# Nanobody variants against a Clostridiaceae Death on curing protein

The nanobody covered a mostly helical surface near the C-terminus of its target, the Death on curing protein from Clostridiaceae. Acidic side chains lay there beside a patch of aromatic, aliphatic and small polar ones.

Target sequence: MKMISLEVLMYIHNQTISKHGGKEGVNNMSLIESALETPFLTFAGEDLNKTIEDKISALTYSLINNHGFRDGNKRVGTIVMGVLCKMNKINLKFSQAELIEFGLNVANGSFSKDDIKQWILSHSI

Starting nanobody: QLQLVESGGGLVQAGGSMRLSCAASRNIIRLYVGWHRQAPGKQRELVAKIFIRAGSYADSVKGRFTISRDNTKNTVYLQMNSLKVEDTAVYYCAAGRSSDDWDYWGQGTQVTVSS

All structures and binding outcomes here were predictions drawn from modelled interfaces, and none was measured. Numbering runs sequentially along each chain and follows no antibody scheme.

At the start, the binder's CDR1 reached target Glu98, Leu121 and His123. CDR2 lay across target Phe111, Trp119 and their neighbours, with salt bridges to Glu101 and Asp115, while CDR3 met target Glu98 and the end of the chain. Each step was compared with the template, meaning the best design up to that point.

## Step 1: p.Asp100Glu

Binder Asp100, in CDR3, sat close to the like charge of target Glu98. With p.Asp100Glu, the binder was predicted to bind more tightly, and this variant became the template. Glu100 formed a hydrogen bond to target Ser95. The extra methylene probably let the carboxylate move away from Glu98, easing repulsion without changing the charge.

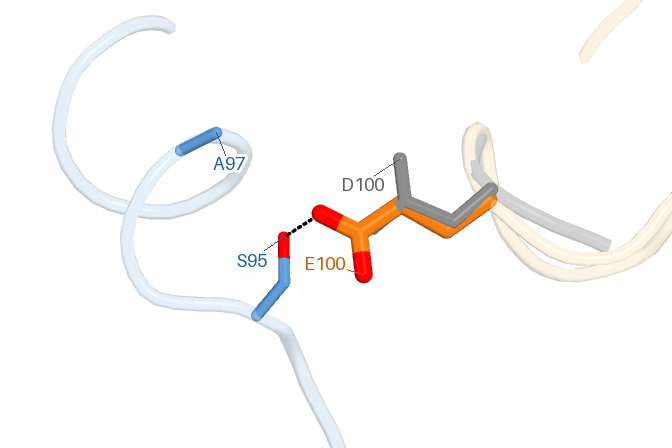
Close-up of p.Asp100Glu, with the old side chain in gray, the new one in orange and target Ser95 and Ala97 in blue. In every panel, a dashed line is a polar contact in that particular model; the text goes by what most predictions agree on, which may be fewer bonds.

## Step 2: p.Arg30Leu

Binder Arg30, in CDR1, rested against target Leu121. When the binder took on p.Arg30Leu, its predicted engagement was impaired, and the template stood. Leu30 lay against target Gln118 and made a backbone hydrogen bond to Ser122, while binder Ile52 lost contact with target Trp119. Giving up nonpolar contact at both Leu121 and Trp119 may have outweighed the gains.

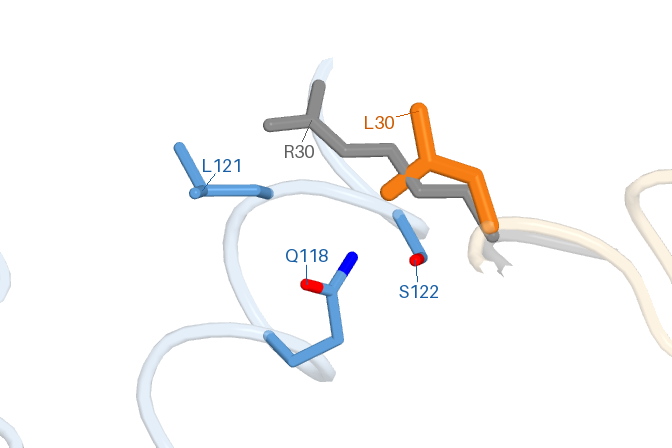
The p.Arg30Leu mutation with target Gln118, Leu121 and Ser122.

## Step 3: p.Arg30Ile

The same arginine, still against target Leu121, was changed to isoleucine. In the model, p.Arg30Ile rendered the binder less potent at binding, and it was not kept. Ile30 only grazed target Gln118 and Ser122, suggesting that this shorter, beta-branched side chain could not reach Leu121.

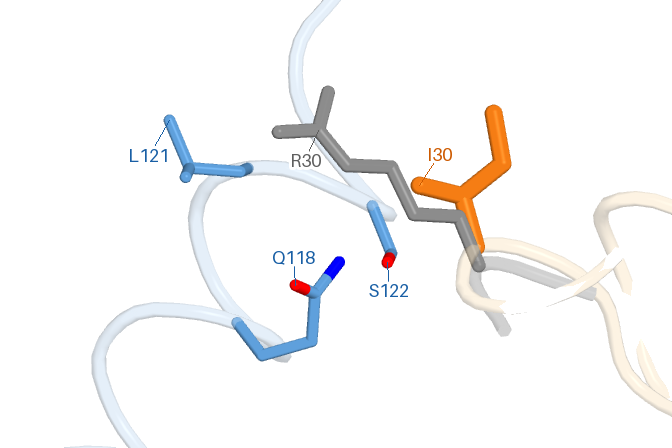
The p.Arg30Ile mutation with target Gln118, Leu121 and Ser122.

## Step 4: p.Ser56Asn and p.Ser98Thr

Binder Ser56, in CDR2, had no steady partner, whereas Ser98, in CDR3, hydrogen-bonded to target Glu98. According to the model, p.Ser56Asn with p.Ser98Thr likely diminished binding greatly, so both were dropped. The nanobody could no longer be placed reliably on the target. Crowding by threonine's extra methyl group was one possible cause, but this step did not separate the two mutations.

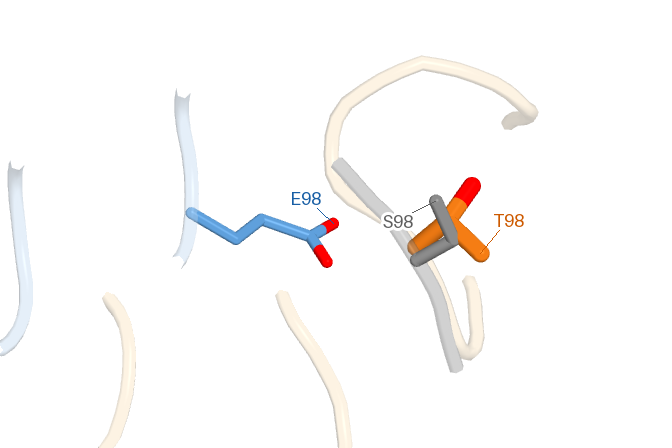
The p.Ser98Thr mutation with target Glu98.

## Step 5: p.Gly55Ala

Binder Gly55, in CDR2, made no lasting contact with the target. The p.Gly55Ala variant was predicted to bind about as tightly as the template, which was retained. Ala55 also found no partner, although binder Arg30 gained a backbone hydrogen bond to target Ser122. The loop seemed to have room for a methyl group without profiting from it.

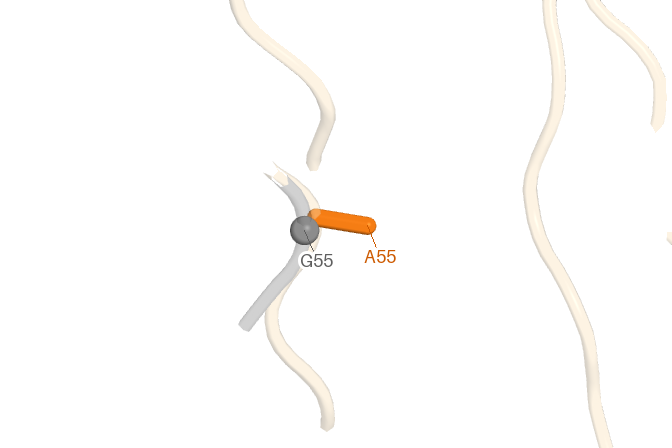
The p.Gly55Ala mutation, with no target residue near enough to be drawn.

## Step 6: p.Ile52Asn and p.Ser99Asn

Binder Ile52, in CDR2, nestled among target Phe111, Asp115, Gln118 and Trp119, and Ser99, in CDR3, hydrogen-bonded to target Glu98 through backbone and side chain. With p.Ile52Asn and p.Ser99Asn, the modelled binder appeared to bind less tightly, and the pair was set aside.

The pose shifted. Asn52 hydrogen-bonded to target Asp114 and Asp115 and still touched Gln118, while Asn99 bonded to target Glu101. Binder Arg30 and Phe51 gained contacts, but Tyr32 lost its hold on target Glu98 and His123. The new interactions apparently did not repay those lost, though neither mutation could be blamed alone.

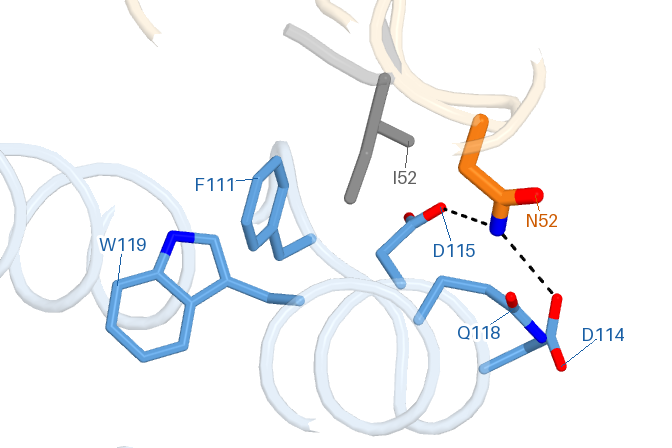
The p.Ile52Asn mutation with target Phe111, Asp114, Asp115, Gln118 and Trp119.

## Step 7: p.Phe51Ile

The ring of binder Phe51, in CDR2, leaned on target Trp119, Ser122 and His123. Once the binder carried p.Phe51Ile, its predicted engagement was enhanced, and the mutation entered the template. Ile51 merely brushed target Phe111 and Ser122, but binder Arg30 gained a hydrogen bond to target Gln118, and binder Arg53 settled against target Asp115. A smaller hydrophobic residue may have let the neighbouring positions seat better.

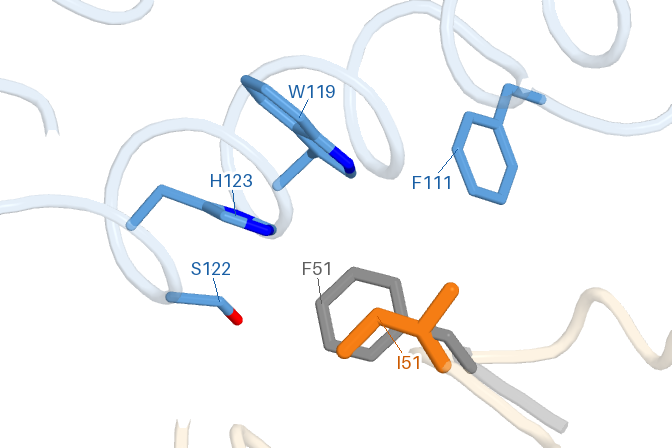
The p.Phe51Ile mutation with target Phe111, Trp119, Ser122 and His123.

## Step 8: p.Val33Met

Binder Val33, in CDR1, had no consistent target contact. The p.Val33Met mutation left predicted binding neither clearly stronger nor weaker, and it was not carried forward. Met33 made no steady contact either, which probably explained the tolerance. The hydrogen bond from binder Arg30 to target Gln118 disappeared at no evident cost.

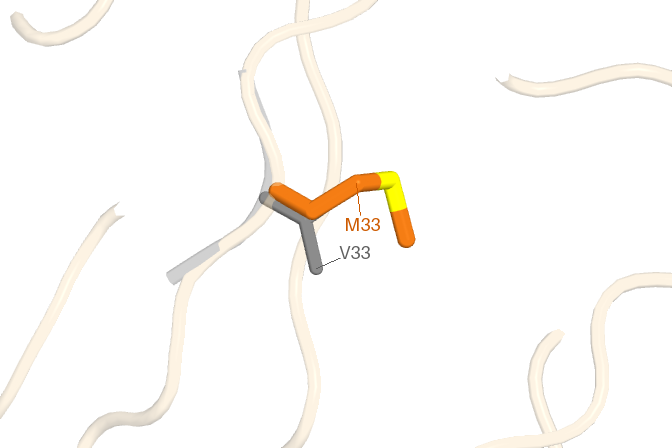
The p.Val33Met mutation, with no target residue close enough to show.

## Step 9: p.Arg30Leu and p.Arg53Lys

Binder Arg30 hydrogen-bonded to target Gln118 and lay against Leu121 and Ser122, while Arg53, in CDR2, formed a close salt bridge with target Asp115. By the model's account, p.Arg30Leu with p.Arg53Lys likely enhanced binding, and both joined the template.

Lys53 preserved the contact and salt bridge with Asp115. Leu30 sat against target Leu121 and Ser122, with a backbone hydrogen bond to the latter. The same leucine had missed Leu121 in step 2, so its fit seemed to depend on its surroundings, which now included Ile51 and Lys53. The gain could not be assigned to either mutation alone.

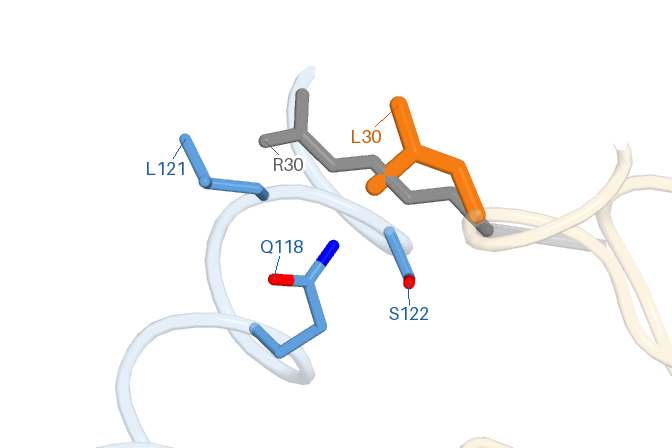
The p.Arg30Leu mutation beside target Gln118, Leu121 and Ser122.

## Step 10: p.Ser99His

Binder Ser99 touched target Glu98 and bonded to it through both backbone and hydroxyl. The p.Ser99His complex was computed to be about as tight as that of the template, which stayed in place. His99 kept the backbone bond, touched both Glu98 and Glu101 of the target, and directed its side-chain hydrogen bond to Glu101. Swapping one acidic partner for another looked like an even trade.

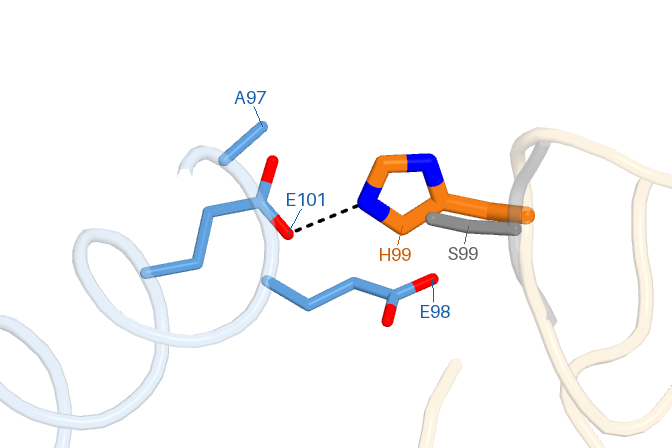
The p.Ser99His mutation with target Ala97, Glu98 and Glu101.

## Step 11: p.Arg97Ser

Binder Arg97, in CDR3, hydrogen-bonded to the backbone of target Leu121, Ser122 and Ser124. With p.Arg97Ser, the binder was expected to bind less tightly, so arginine stayed. Ser97 scarcely reached target Ser122, and binder Ser98 lost its bond to target Glu98. A long, cationic side chain suits the exposed carbonyls at the end of a helix, and serine was probably too short to substitute.

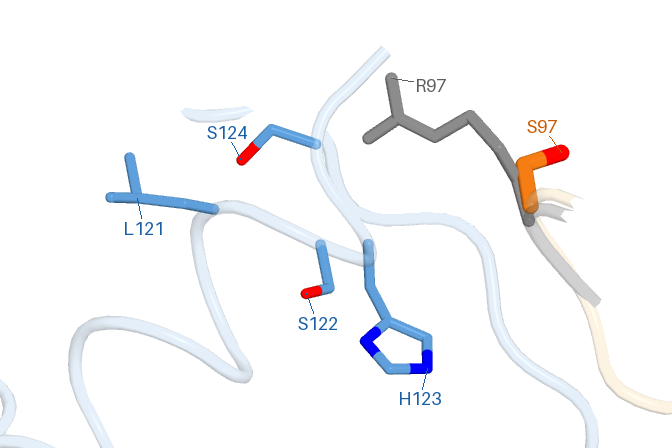
The p.Arg97Ser mutation with target Leu121, Ser122, His123 and Ser124.

## Step 12: p.Tyr32Phe

Binder Tyr32, in CDR1, lay against target Glu98 and His123 and hydrogen-bonded to the histidine. When the binder took on p.Tyr32Phe, its predicted engagement was severely impaired, and the variant was discarded. The nanobody adopted a different pose, with Phe32 against target Met3, Ile4 and Ser5. Since only a hydroxyl had been removed, the bond to His123 probably helped to fix the original placement.

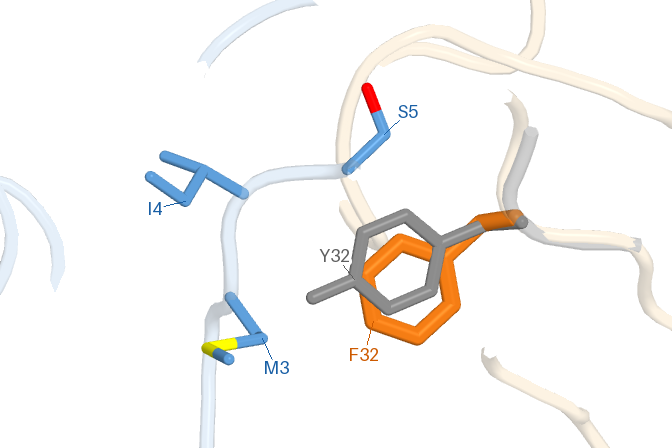
The p.Tyr32Phe mutation with target Met3, Ile4 and Ser5, the old binder laid onto the new pose.

## Step 13: p.Ser98Thr

Binder Ser98, hydrogen-bonded to target Glu98, was this time mutated alone. In the prediction, p.Ser98Thr rendered the binder far less potent at binding, and serine was retained. No dependable pose emerged, so there were no contacts to explain the loss. Threonine keeps the hydroxyl, which suggested that its branch crowded the site or distorted the loop. This mutation could also have been enough to cause the loss in step 4.

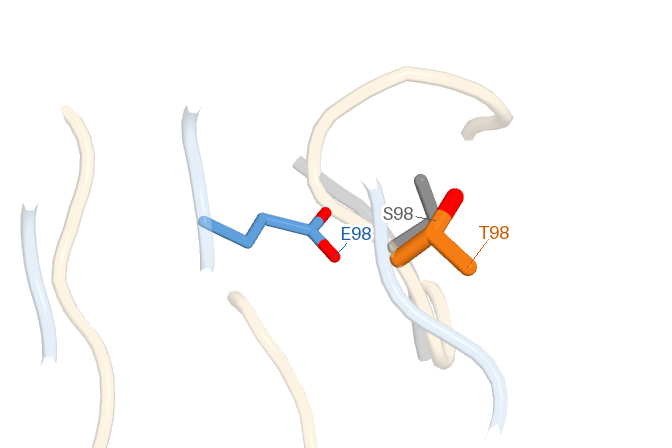
The p.Ser98Thr mutation beside target Glu98.

## Step 14: p.Leu30Thr

Binder Leu30 contacted target Leu121 and Ser122 and made a backbone hydrogen bond to Ser122. The model indicated that p.Leu30Thr likely diminished binding, and the template was unchanged. Thr30 kept the backbone bond but lost the packing. As in steps 2 and 3, the poorer variant lacked contact with Leu121, pointing to a need for nonpolar reach at this position.

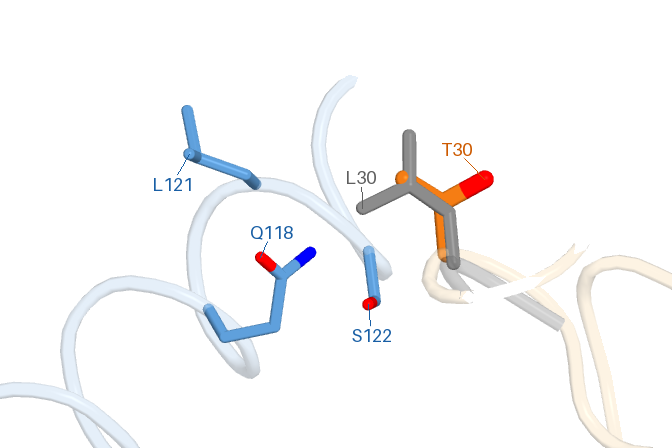
The p.Leu30Thr mutation with target Gln118, Leu121 and Ser122.

## Step 15: p.Ile29Thr and p.Glu100Ser

Binder Ile29, in CDR1, skimmed target Gln118 and Ser122, and Glu100 hydrogen-bonded to target Ser95. The variant with p.Ile29Thr and p.Glu100Ser was predicted to bind about as tightly as the template and did not replace it.

Thr29 lightly touched Gln118, Ser100 had no steady partner, and binder Ser98 lost its bond to target Glu98. Unless the mutations offset each other, neither that bond nor the one to Ser95 was essential. The benefit in step 1 may therefore have come mainly from relieving repulsion.

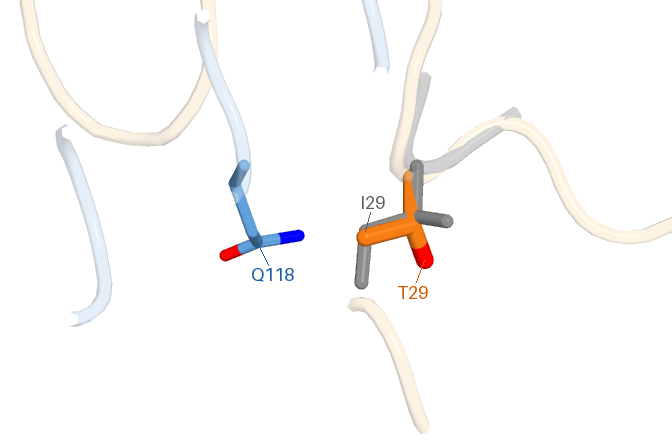
The p.Ile29Thr mutation with target Gln118.

## Step 16: p.Ile51Gln and p.Ser99Tyr

Binder Ile51 made glancing contact with target Phe111 and Ser122, while Ser99 held target Glu98. With p.Ile51Gln and p.Ser99Tyr, the binder appeared in the model to bind less tightly, and neither was kept. Gln51 hydrogen-bonded to target Trp119, and Tyr99 engaged target Glu98 and Glu101 much as the tolerated His99 had. The cost may have come from placing a polar amide beside aromatic residues, although tyrosine's bulk could not be excluded.

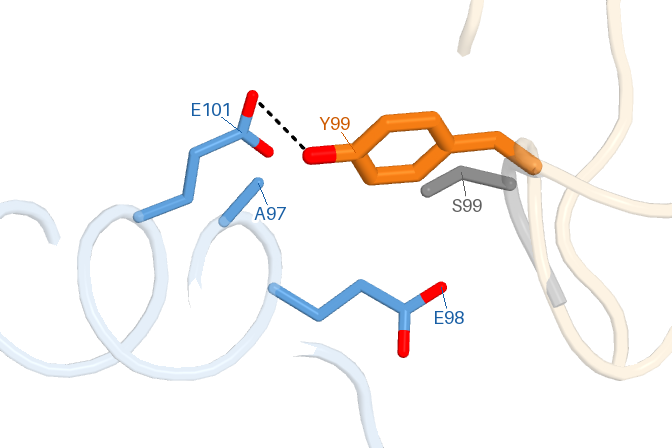
The p.Ser99Tyr mutation with target Ala97, Glu98 and Glu101.

## Step 17: p.Ile52Arg and p.Ser98Thr

Binder Ile52 sat among target Phe111, Asp115, Gln118 and Trp119, and Ser98 bonded to target Glu98. Once the binder carried p.Ile52Arg and p.Ser98Thr, its computed engagement was greatly impaired, and the template stood. In a different pose, Arg52 met target Leu6 and formed a salt bridge with Glu33, while Thr98 touched target Met87. Because p.Ser98Thr alone had been so damaging, little could be inferred about the arginine.

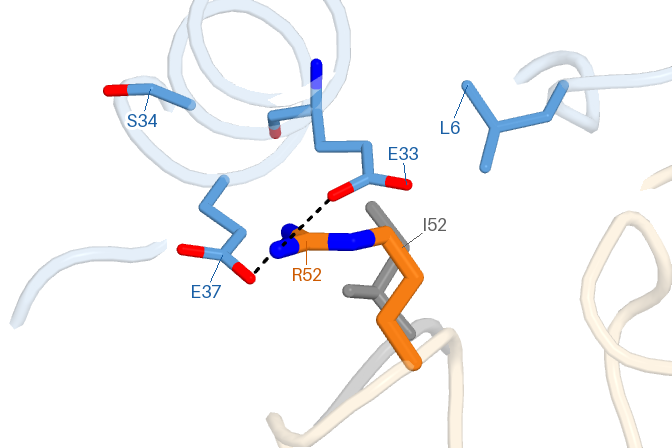
The p.Ile52Arg mutation with target Leu6, Glu33, Ser34 and Glu37, the old binder laid onto the new pose.

## Step 18: p.Tyr32Arg and p.Glu100Asn

Binder Tyr32 engaged target Glu98 and His123, and Glu100 bonded to target Ser95. Together, p.Tyr32Arg and p.Glu100Asn rendered the modelled binder far less potent at binding, and both were dropped. The model settled on no trustworthy placement, leaving no contacts to interpret. Steps 12 and 15 made the loss of tyrosine the likelier cause, though it was not isolated here.

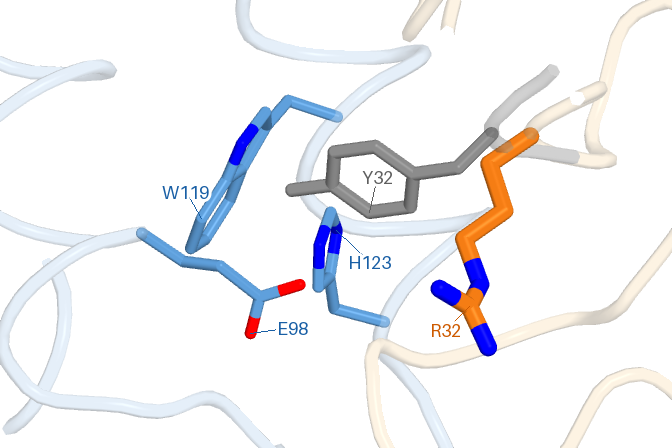
The p.Tyr32Arg mutation with target Glu98, Trp119 and His123.

## The resulting design: p.Arg30Leu, p.Phe51Ile, p.Arg53Lys and p.Asp100Glu

The template from step 9 was the best design overall. Its predicted binding ranked far above that of the starting nanobody, and its interface was modelled with moderate confidence.

Final nanobody: QLQLVESGGGLVQAGGSMRLSCAASRNIILLYVGWHRQAPGKQRELVAKIIIKAGSYADSVKGRFTISRDNTKNTVYLQMNSLKVEDTAVYYCAAGRSSEDWDYWGQGTQVTVSS

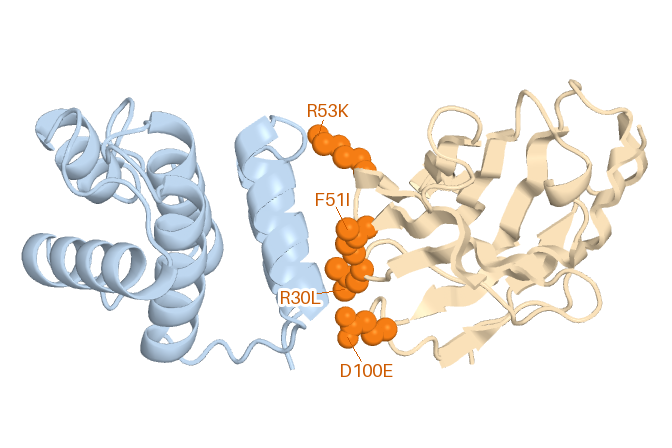
The whole final complex, with the target in pale blue, the binder in pale orange and the side chains that differ from the start as orange spheres.

## What this target wants from a binder

The predictions most strongly favored keeping binder Tyr32, whose hydroxyl met target His123, and a small, unbranched serine at binder position 98, beside target Glu98. They also favored Arg97, long enough to reach the backbone at the target's C-terminus.

For packing, they favored aliphatic binder residues: isoleucine over phenylalanine at 51, and leucine at 30 when accompanied by Ile51 and Lys53, where it reached target Leu121. Binder Ile52 covered the patch around target Phe111 and Trp119, although it was only ever replaced alongside another mutation.

Binder Lys49 and Lys53 supplied positive charges for target Glu101 and Asp115, but neither charge was tested by removal. Position 99 accepted serine or histidine as a hydrogen-bond donor, and the changes tried at 29, 33 and 55 appeared to matter little.

The predictions argued against aspartate at binder position 100, beta-branched residues at 30 and 98, a short side chain at 97 and loss of the tyrosine at 32. More tentatively, since the evidence came from paired mutations, they also disfavored polar residues at 51 and 52.